The starting design is a nanobody whose three binding loops, helped by part of its framework, sit against the strands and neighbouring loops of a YggL family protein from Azonexaceae. All structures and binding outcomes here are computed predictions, not laboratory measurements.

The target: MTTRHNHRQRKKLHLGEYKELGFTVEIQFVEGLSDAAQDAFLDAFVGQVIEVRKLMYGGSFSYGFVCRDTRADATEEDRTAVREWLAQRSEVQSASVSELVDAWR

The starting nanobody: QVQLQESGGGLVQAGGSLRLSCAASGRSIDNLDVAWFRQTPGKEREFVAAIFWLIGKTLYADSVKGRLTISRGNAKNTVSLQMNVLKPDDTAVYYCAARDFEGGEMSTYWGQGTQVTVSS

Here is the predicted structure of the unmutated complex.
Amino acid sequence: MTTRHNHRQRKKLHLGEYKELGFTVEIQFVEGLSDAAQDAFLDAFVGQVIEVRKLMYGGSFSYGFVCRDTRADATEEDRTAVREWLAQRSEVQSASVSELVDAWR
Amino acid sequence: QVQLQESGGGLVQAGGSLRLSCAASGRSIDNLDVAWFRQTPGKEREFVAAIFWLIGKTLYADSVKGRLTISRGNAKNTVSLQMNVLKPDDTAVYYCAARDFEGGEMSTYWGQGTQVTVSS
Repeated sequence: MTTRHNHRQRKKLHLGEYKELGFTVEIQFVEGLSDAAQDAFLDAFVGQVIEVRKLMYGGSFSYGFVCRDTRADATEEDRTAVREWLAQRSEVQSASVSELVDAWR
Repeated sequence: QVQLQESGGGLVQAGGSLRLSCAASGRSIDNLDVAWFRQTPGKEREFVAAIFWLIGKTLYADSVKGRLTISRGNAKNTVSLQMNVLKPDDTAVYYCAARDFEGGEMSTYWGQGTQVTVSS
């Protein structure tokens, strides 16, 4: 039994209510990637997969959080699209995305 | 170890305005994603607005678009929520929240809240 009854009790009592789900992204760039190249990478990331899918990205260049640009949940399709986009980038040594989690928990 | 403190709440007549402030300590506000939430008794917290410094974007709940504005505050290390054309339905405790990504982990911090009461 969890000790956070107030939050979990309200969640349980509101069966069927959704939370704003998103996922974390961790990116390891190739060694020696310049600051300018990282900025260009971020612009590409935002323009080519995040905003095209009506998502938002917060956090840092290498560790951040993806959610939708509305109160709706991010989806498994969004996770897959982001992961696959990152996997094809030459700037990226490795990247991972988390399971869907509460956007502000 | 980010600490947040809201201020600026109070009693205001419908149609009026308030400006809320969220002061951060322990981290520069520029390194945090910052949001405002509000809550009425017996309901879950409701997202109001967020500011994402890295990408230079703001996000608003549909219920507040055009009336509320999140921005950098006038005081150092603060974020403001300008609230215009207030309605009784805007009555709630307003919470500032921040996400910090330092150290490769996502941490969420909450302020104590400030009461906004809108009378008809």

Residues are numbered sequentially along each chain, not by an antibody scheme. In CDR1, the binder's D33 hydrogen-bonds to the backbone of target G59. In CDR2, L54 nestles among target L42, Y57, S60 and F61, while F52 and L59 rest on target M56 and K57 forms a salt bridge with target E51. In CDR3, F101 and M106 meet around target F65. The target's W104 is surrounded by the binder's A35, F37, A97 and R99. Every mutation below is in the binder.

What's the verdict on F101→W? Unfavourable, with weaker predicted binding. The phenylalanine lies across target G58, G59, Y63, G64 and F65, where the glycines let a flat ring approach the backbone closely. Tryptophan touches only target G59 and S60, and binder A97 loses target W104, although binder M106 picks up target Y63. The larger ring probably cannot fit the same space, and F101 stays.

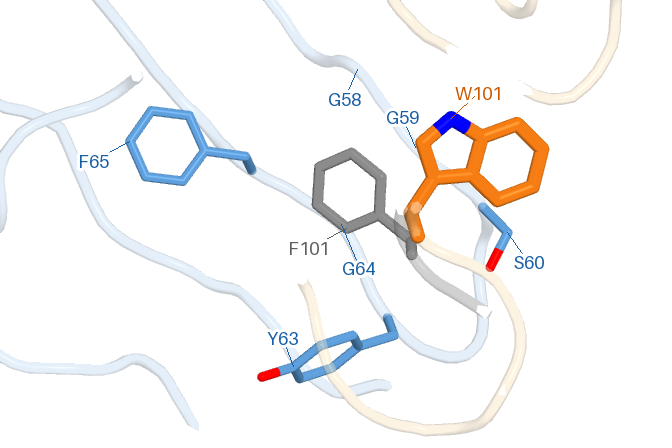
F101→W beside target G58, G59, S60, Y63, G64 and F65, with the old side chain gray, the new one orange and the target blue. In every panel, a dashed line is a polar contact in that particular model; the text counts only contacts that most of the models share.

Does I55→L weaken or strengthen the binder's grip? Neither: the modelled grip is essentially unchanged. This CDR2 isoleucine only grazes target V46, M56 and Y57, whereas leucine settles against the target's helical L42 and V46. Elsewhere, binder G104 gains a backbone hydrogen bond to target Y63, and binder F101 loses target G58. These changes seem to cancel, and the mutation is not kept.

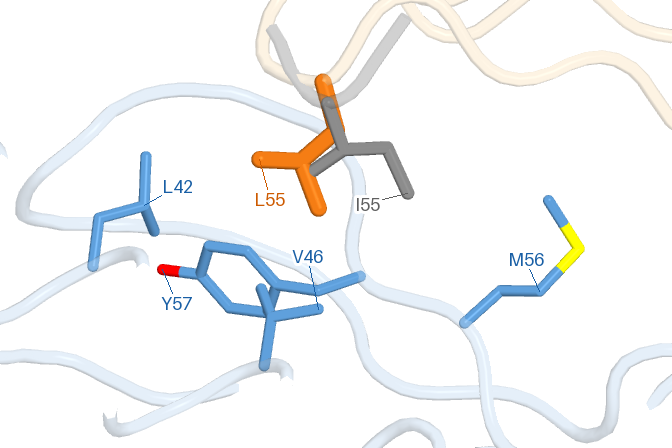
I55→L beside target L42, V46, M56 and Y57.

A quick check on D33→N with T108→G: gain, loss or wash? A large predicted loss. Beforehand, D33 rests on target G58 and bonds to the backbone of target G59, while T108 in CDR3 brushes target W104 and R105. The variant cannot be placed reliably on the target. Removing the charge may weaken the hydrogen bond, or glycine may loosen CDR3, but the two effects cannot be separated. Both mutations are dropped.

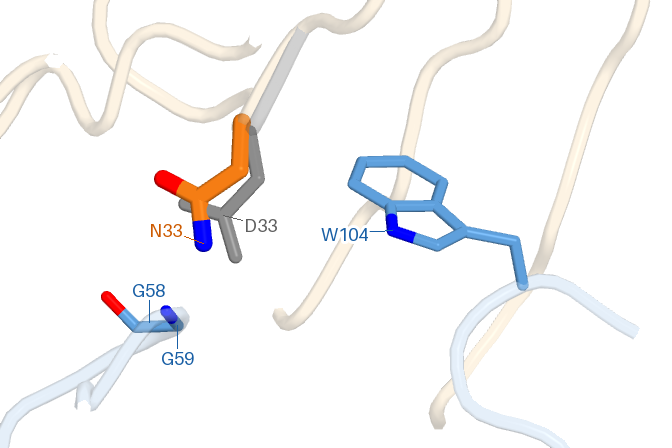
D33→N near target G58, G59 and W104, with the variant laid onto the earlier design's pose.

How does L54→Q alter the interaction with the target? The predicted interaction is diminished. Leucine occupies the largely hydrophobic patch of target L42, Y57, S60 and F61, and with glutamine no dependable binding arrangement emerges. A polar amide is plausibly a poor substitute there, since burying it costs hydrogen bonds to water. The starting design remains the best so far.

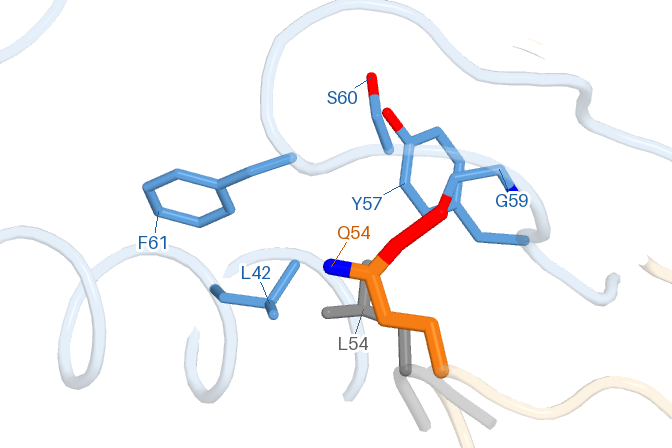
L54→Q beside target L42, Y57, G59, S60 and F61.

What's the verdict on L59→N with T108→Y? Favourable: predicted binding improves. Leucine 59 leans on target M56 and D69; asparagine keeps the first contact and hydrogen-bonds to the backbone of the second. Where threonine 108 hardly reaches the target, tyrosine lies along the target's A103, W104 and R105 and bonds to the backbone of its D102. The binder's framework joins in, with F47 meeting target Y18 and R71 and W110 meeting target R105. Either mutation could be responsible, and both carry forward in the best design so far.

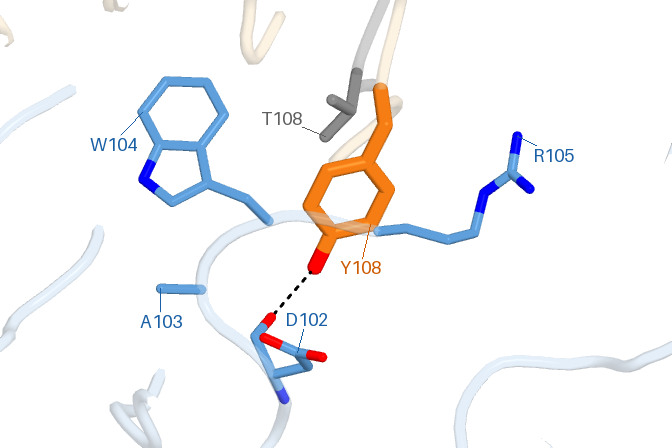
T108→Y beside target D102, A103, W104 and R105.

Would you expect M106→D to weaken or strengthen the grip? It weakens the predicted grip greatly. Methionine lies against target T24 and F65, but aspartate only skims target R4 and H7 in a shifted pose. Binder F101 comes away from target G64 and F65, and binder Y108 loses its bond to target D102. A short, charged side chain seems unable to replace methionine's nonpolar contact, so M106 stays.

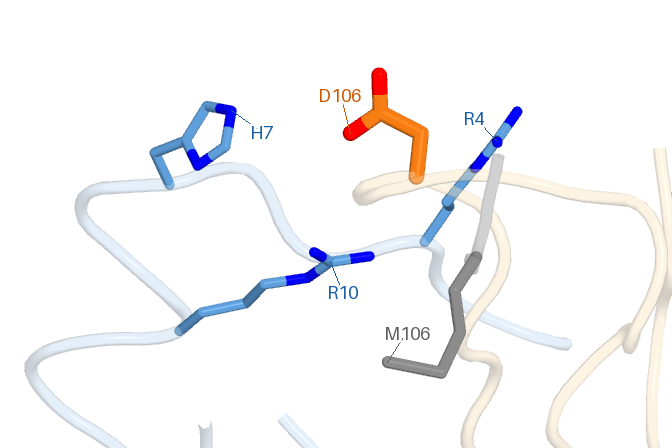
M106→D near target R4, H7 and R10, with the old binder laid onto the new pose.

Is N59→Q with R99→W a gain, a loss or a wash? A heavy loss in computed binding. Glutamine keeps asparagine's contacts and adds a hydrogen bond to the backbone of target R68. In CDR3, tryptophan retains target W104 but gives up arginine's contact with target F65 and its bond to the backbone of target A103. Binder I55 gains target V46, but binder A35, F47 and M106 lose target W104, Y18 and T24, respectively. The bulky tryptophan looks the likelier cause, though it is not tested alone. Neither mutation is kept.

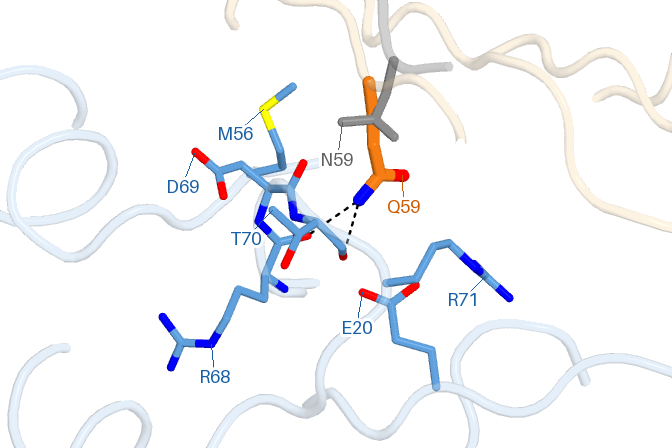
N59→Q beside target E20, M56, R68, D69, T70 and R71.

What does M106→F do to the interaction? The modelled interaction is sharply diminished. Phenylalanine is hydrophobic too, yet methionine's fit against target T24 and F65 gives way to a complex too uncertain to interpret. A rigid ring may be unable to follow the surface as a flexible chain does. Methionine is retained.

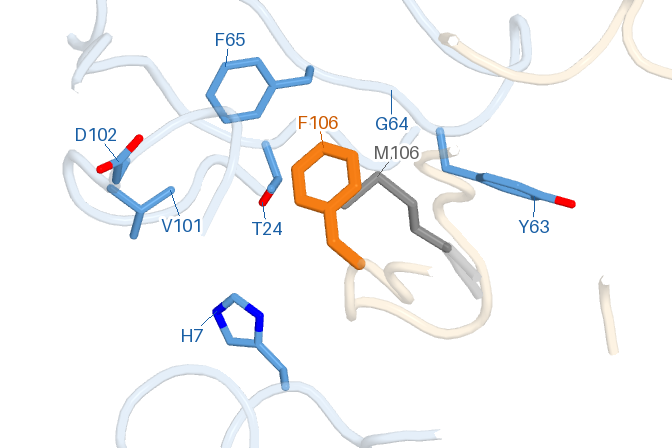
M106→F among target H7, T24, Y63, G64, F65, V101 and D102.

And the verdict on M106→W? Unfavourable, with far weaker predicted binding than the best design so far. With tryptophan replacing the methionine that meets target T24 and F65, the binder again finds no convincing placement. Taken with aspartate and phenylalanine, this suggests that the site needs a side chain both nonpolar and slender.

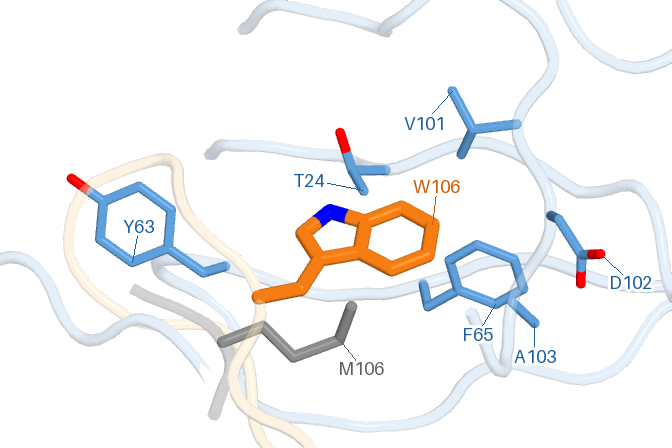
M106→W among target T24, Y63, F65, V101, D102 and A103.

Do G104→S and E105→D together loosen or tighten the grip? They loosen the predicted grip severely. Both CDR3 positions have only glancing contact with target Y63 before and after, and the serine also brushes target E26, so the contacts do not explain the result. Glycine may permit a loop shape that serine resists, but the shorter acid could matter too. Both mutations are discarded.

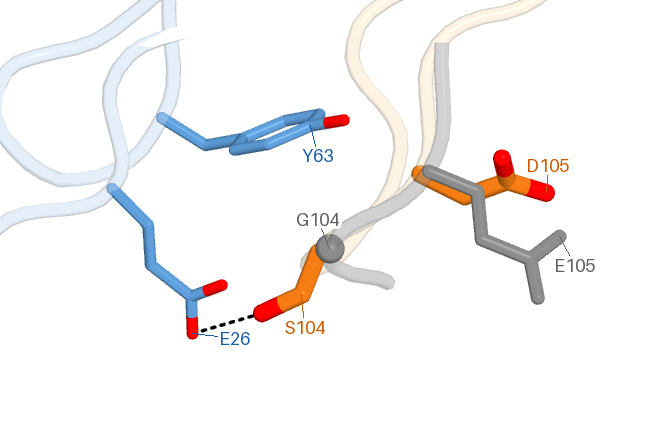
G104→S and E105→D beside target E26 and Y63.

A quick check on L54→K with Y108→S: gain, loss or wash? A large loss in modelled binding. Lysine keeps target S60 and F61 and makes a backbone-to-backbone hydrogen bond with target G59, but lacks leucine's contacts with target L42 and Y57. Serine scarcely reaches the target W104 and R105 that tyrosine covers. The pose shifts, binder F47 leaves target Y18, and binder N59 and W110 lose their bonds to the target backbone. Both a charge in the hydrophobic patch and a missing ring could contribute, and neither change is kept.

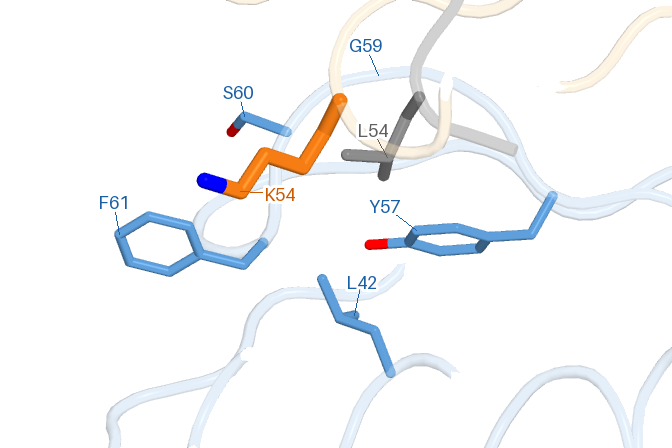
L54→K beside target L42, Y57, G59, S60 and F61.

How does I55→L alter the interaction now that the binder carries N59 and Y108? It leaves the predicted strength about the same. Isoleucine here rests on target Y57, and leucine trades that for target L42. As the binder repositions, its F52 gains target C67 and its L54 loses target F61. This again looks like an even exchange between similar side chains, and I55 stays.

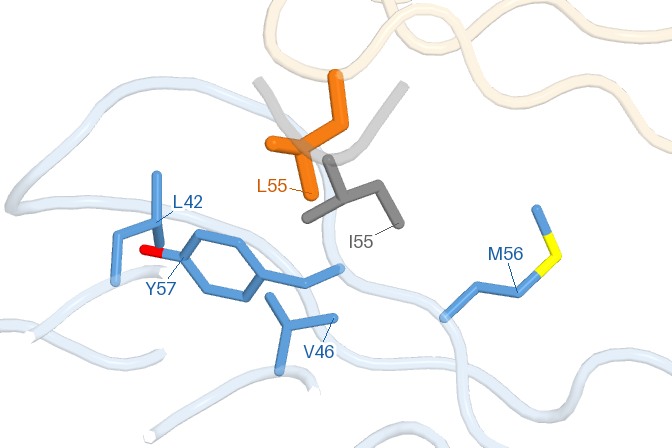
I55→L with target L42, V46, M56 and Y57.

What's the verdict on E105→Q? Favourable: computed binding improves. Glutamate and glutamine both only graze target Y63, so the contacts offer no explanation. Glutamine removes a negative charge while preserving length, which may suit the loop or its electrostatic surroundings; the earlier aspartate did neither. Q105 joins N59 and Y108 in the best design so far.

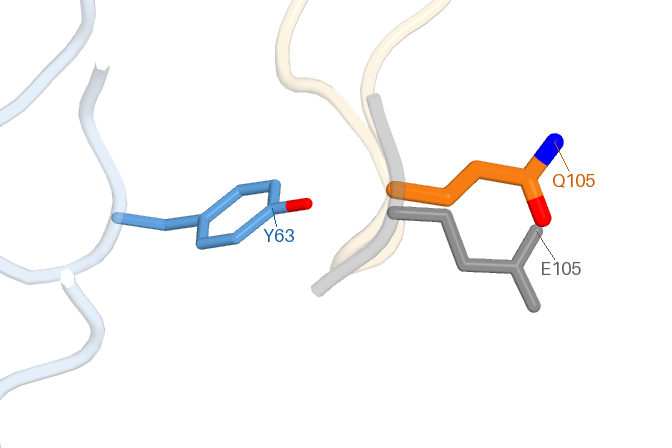
E105→Q beside target Y63.

Does Y108→F weaken or strengthen the binder's hold? It strengthens the predicted hold. The hydrogen bond to the backbone of target D102 disappears and the pose adjusts, but the ring still lies along target A103, W104 and R105. This suggests that the ring is what counts, and that tyrosine's hydroxyl may cost more in lost water contacts or constrained geometry than it returns. F108 carries forward.

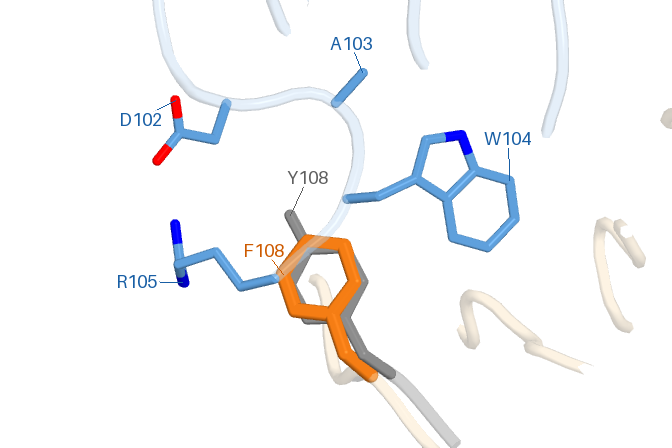
Y108→F beside target D102, A103, W104 and R105.

Is F101→L a gain, a loss or a wash? A wash, by prediction. Leucine keeps target Y63, G64 and F65 and lets go of target G59, while binder F52 gains target C67. Set beside the tryptophan result, this implies that a moderately sized hydrophobic group matters more here than aromaticity. The best design so far keeps F101.

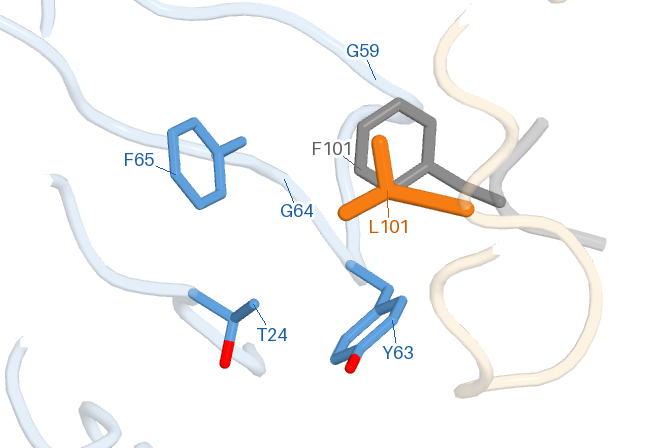
F101→L beside target T24, G59, Y63, G64 and F65.

How does L54→Y change the interaction? The predicted interaction is greatly diminished. Tyrosine retains target L42, S60 and F61, hydrogen-bonds to target D39 and forms a backbone-to-backbone bond with target G59, while binder W53 gains target G59 and S60. It does lose leucine's contact with target Y57, but the contacts alone hardly account for so large a drop. Like glutamine and lysine, tyrosine is longer and more polar than leucine, which may suit this patch poorly. L54 stays.

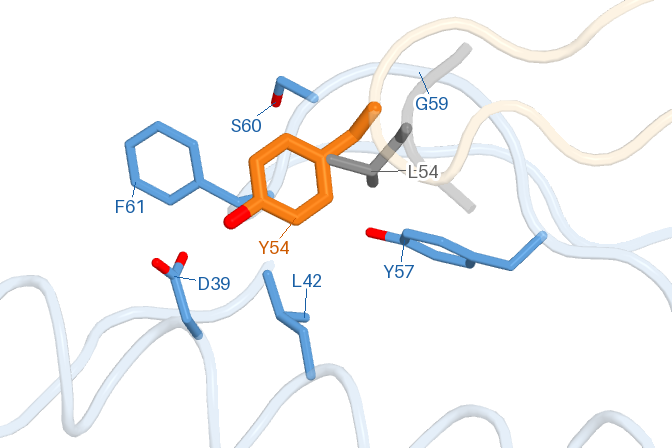
L54→Y beside target D39, L42, Y57, G59, S60 and F61.

The best design overall differs from the start by L59→N, E105→Q and T108→F, and its predicted binding is far better.

Its sequence: QVQLQESGGGLVQAGGSLRLSCAASGRSIDNLDVAWFRQTPGKEREFVAAIFWLIGKTNYADSVKGRLTISRGNAKNTVSLQMNVLKPDDTAVYYCAARDFEGGQMSFYWGQGTQVTVSS

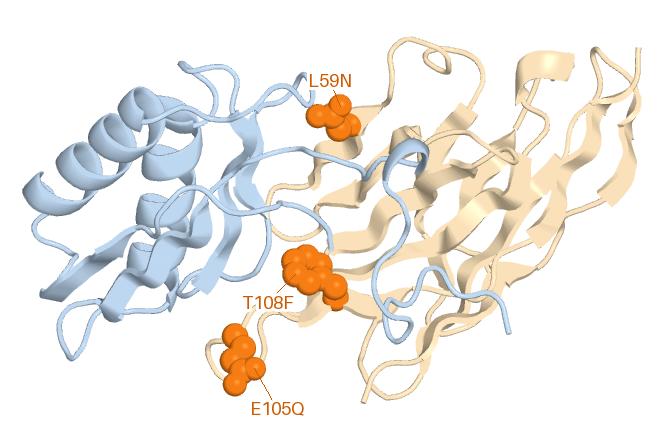
The whole final complex, with the target pale blue, the binder pale orange and the side chains that differ from the start as orange spheres.

Against this target, the predictions favour well-fitted hydrophobic side chains in three places. One is leucine at binder position 54, against target L42, Y57 and F61. Another is the surface around target F65, met by a flexible methionine at binder position 106 and phenylalanine or leucine at 101. The third is the target's tail, A103 to R105, which suits an aromatic ring at binder position 108, preferably phenylalanine, while binder A35, F37, A97 and R99 surround target W104.

Around these, the favoured design hydrogen-bonds to the target backbone through its D33, N59, R99 and W110, and pairs its K57 with target E51, though the separate worth of these contacts is untested. The predictions also prefer glutamine to glutamate at binder position 105 and accept either isoleucine or leucine at 55.

In the binder, they argue against longer, more polar residues at 54, aspartate or aromatic rings at 106, and tryptophan at 101. On the evidence of paired mutations only, they also counsel caution about shrinking position 108 or replacing the binder's D33, R99 or G104. An extra hydrogen bond does not by itself promise stronger predicted binding here, where the size and shape of the hydrophobic side chains appear to matter more.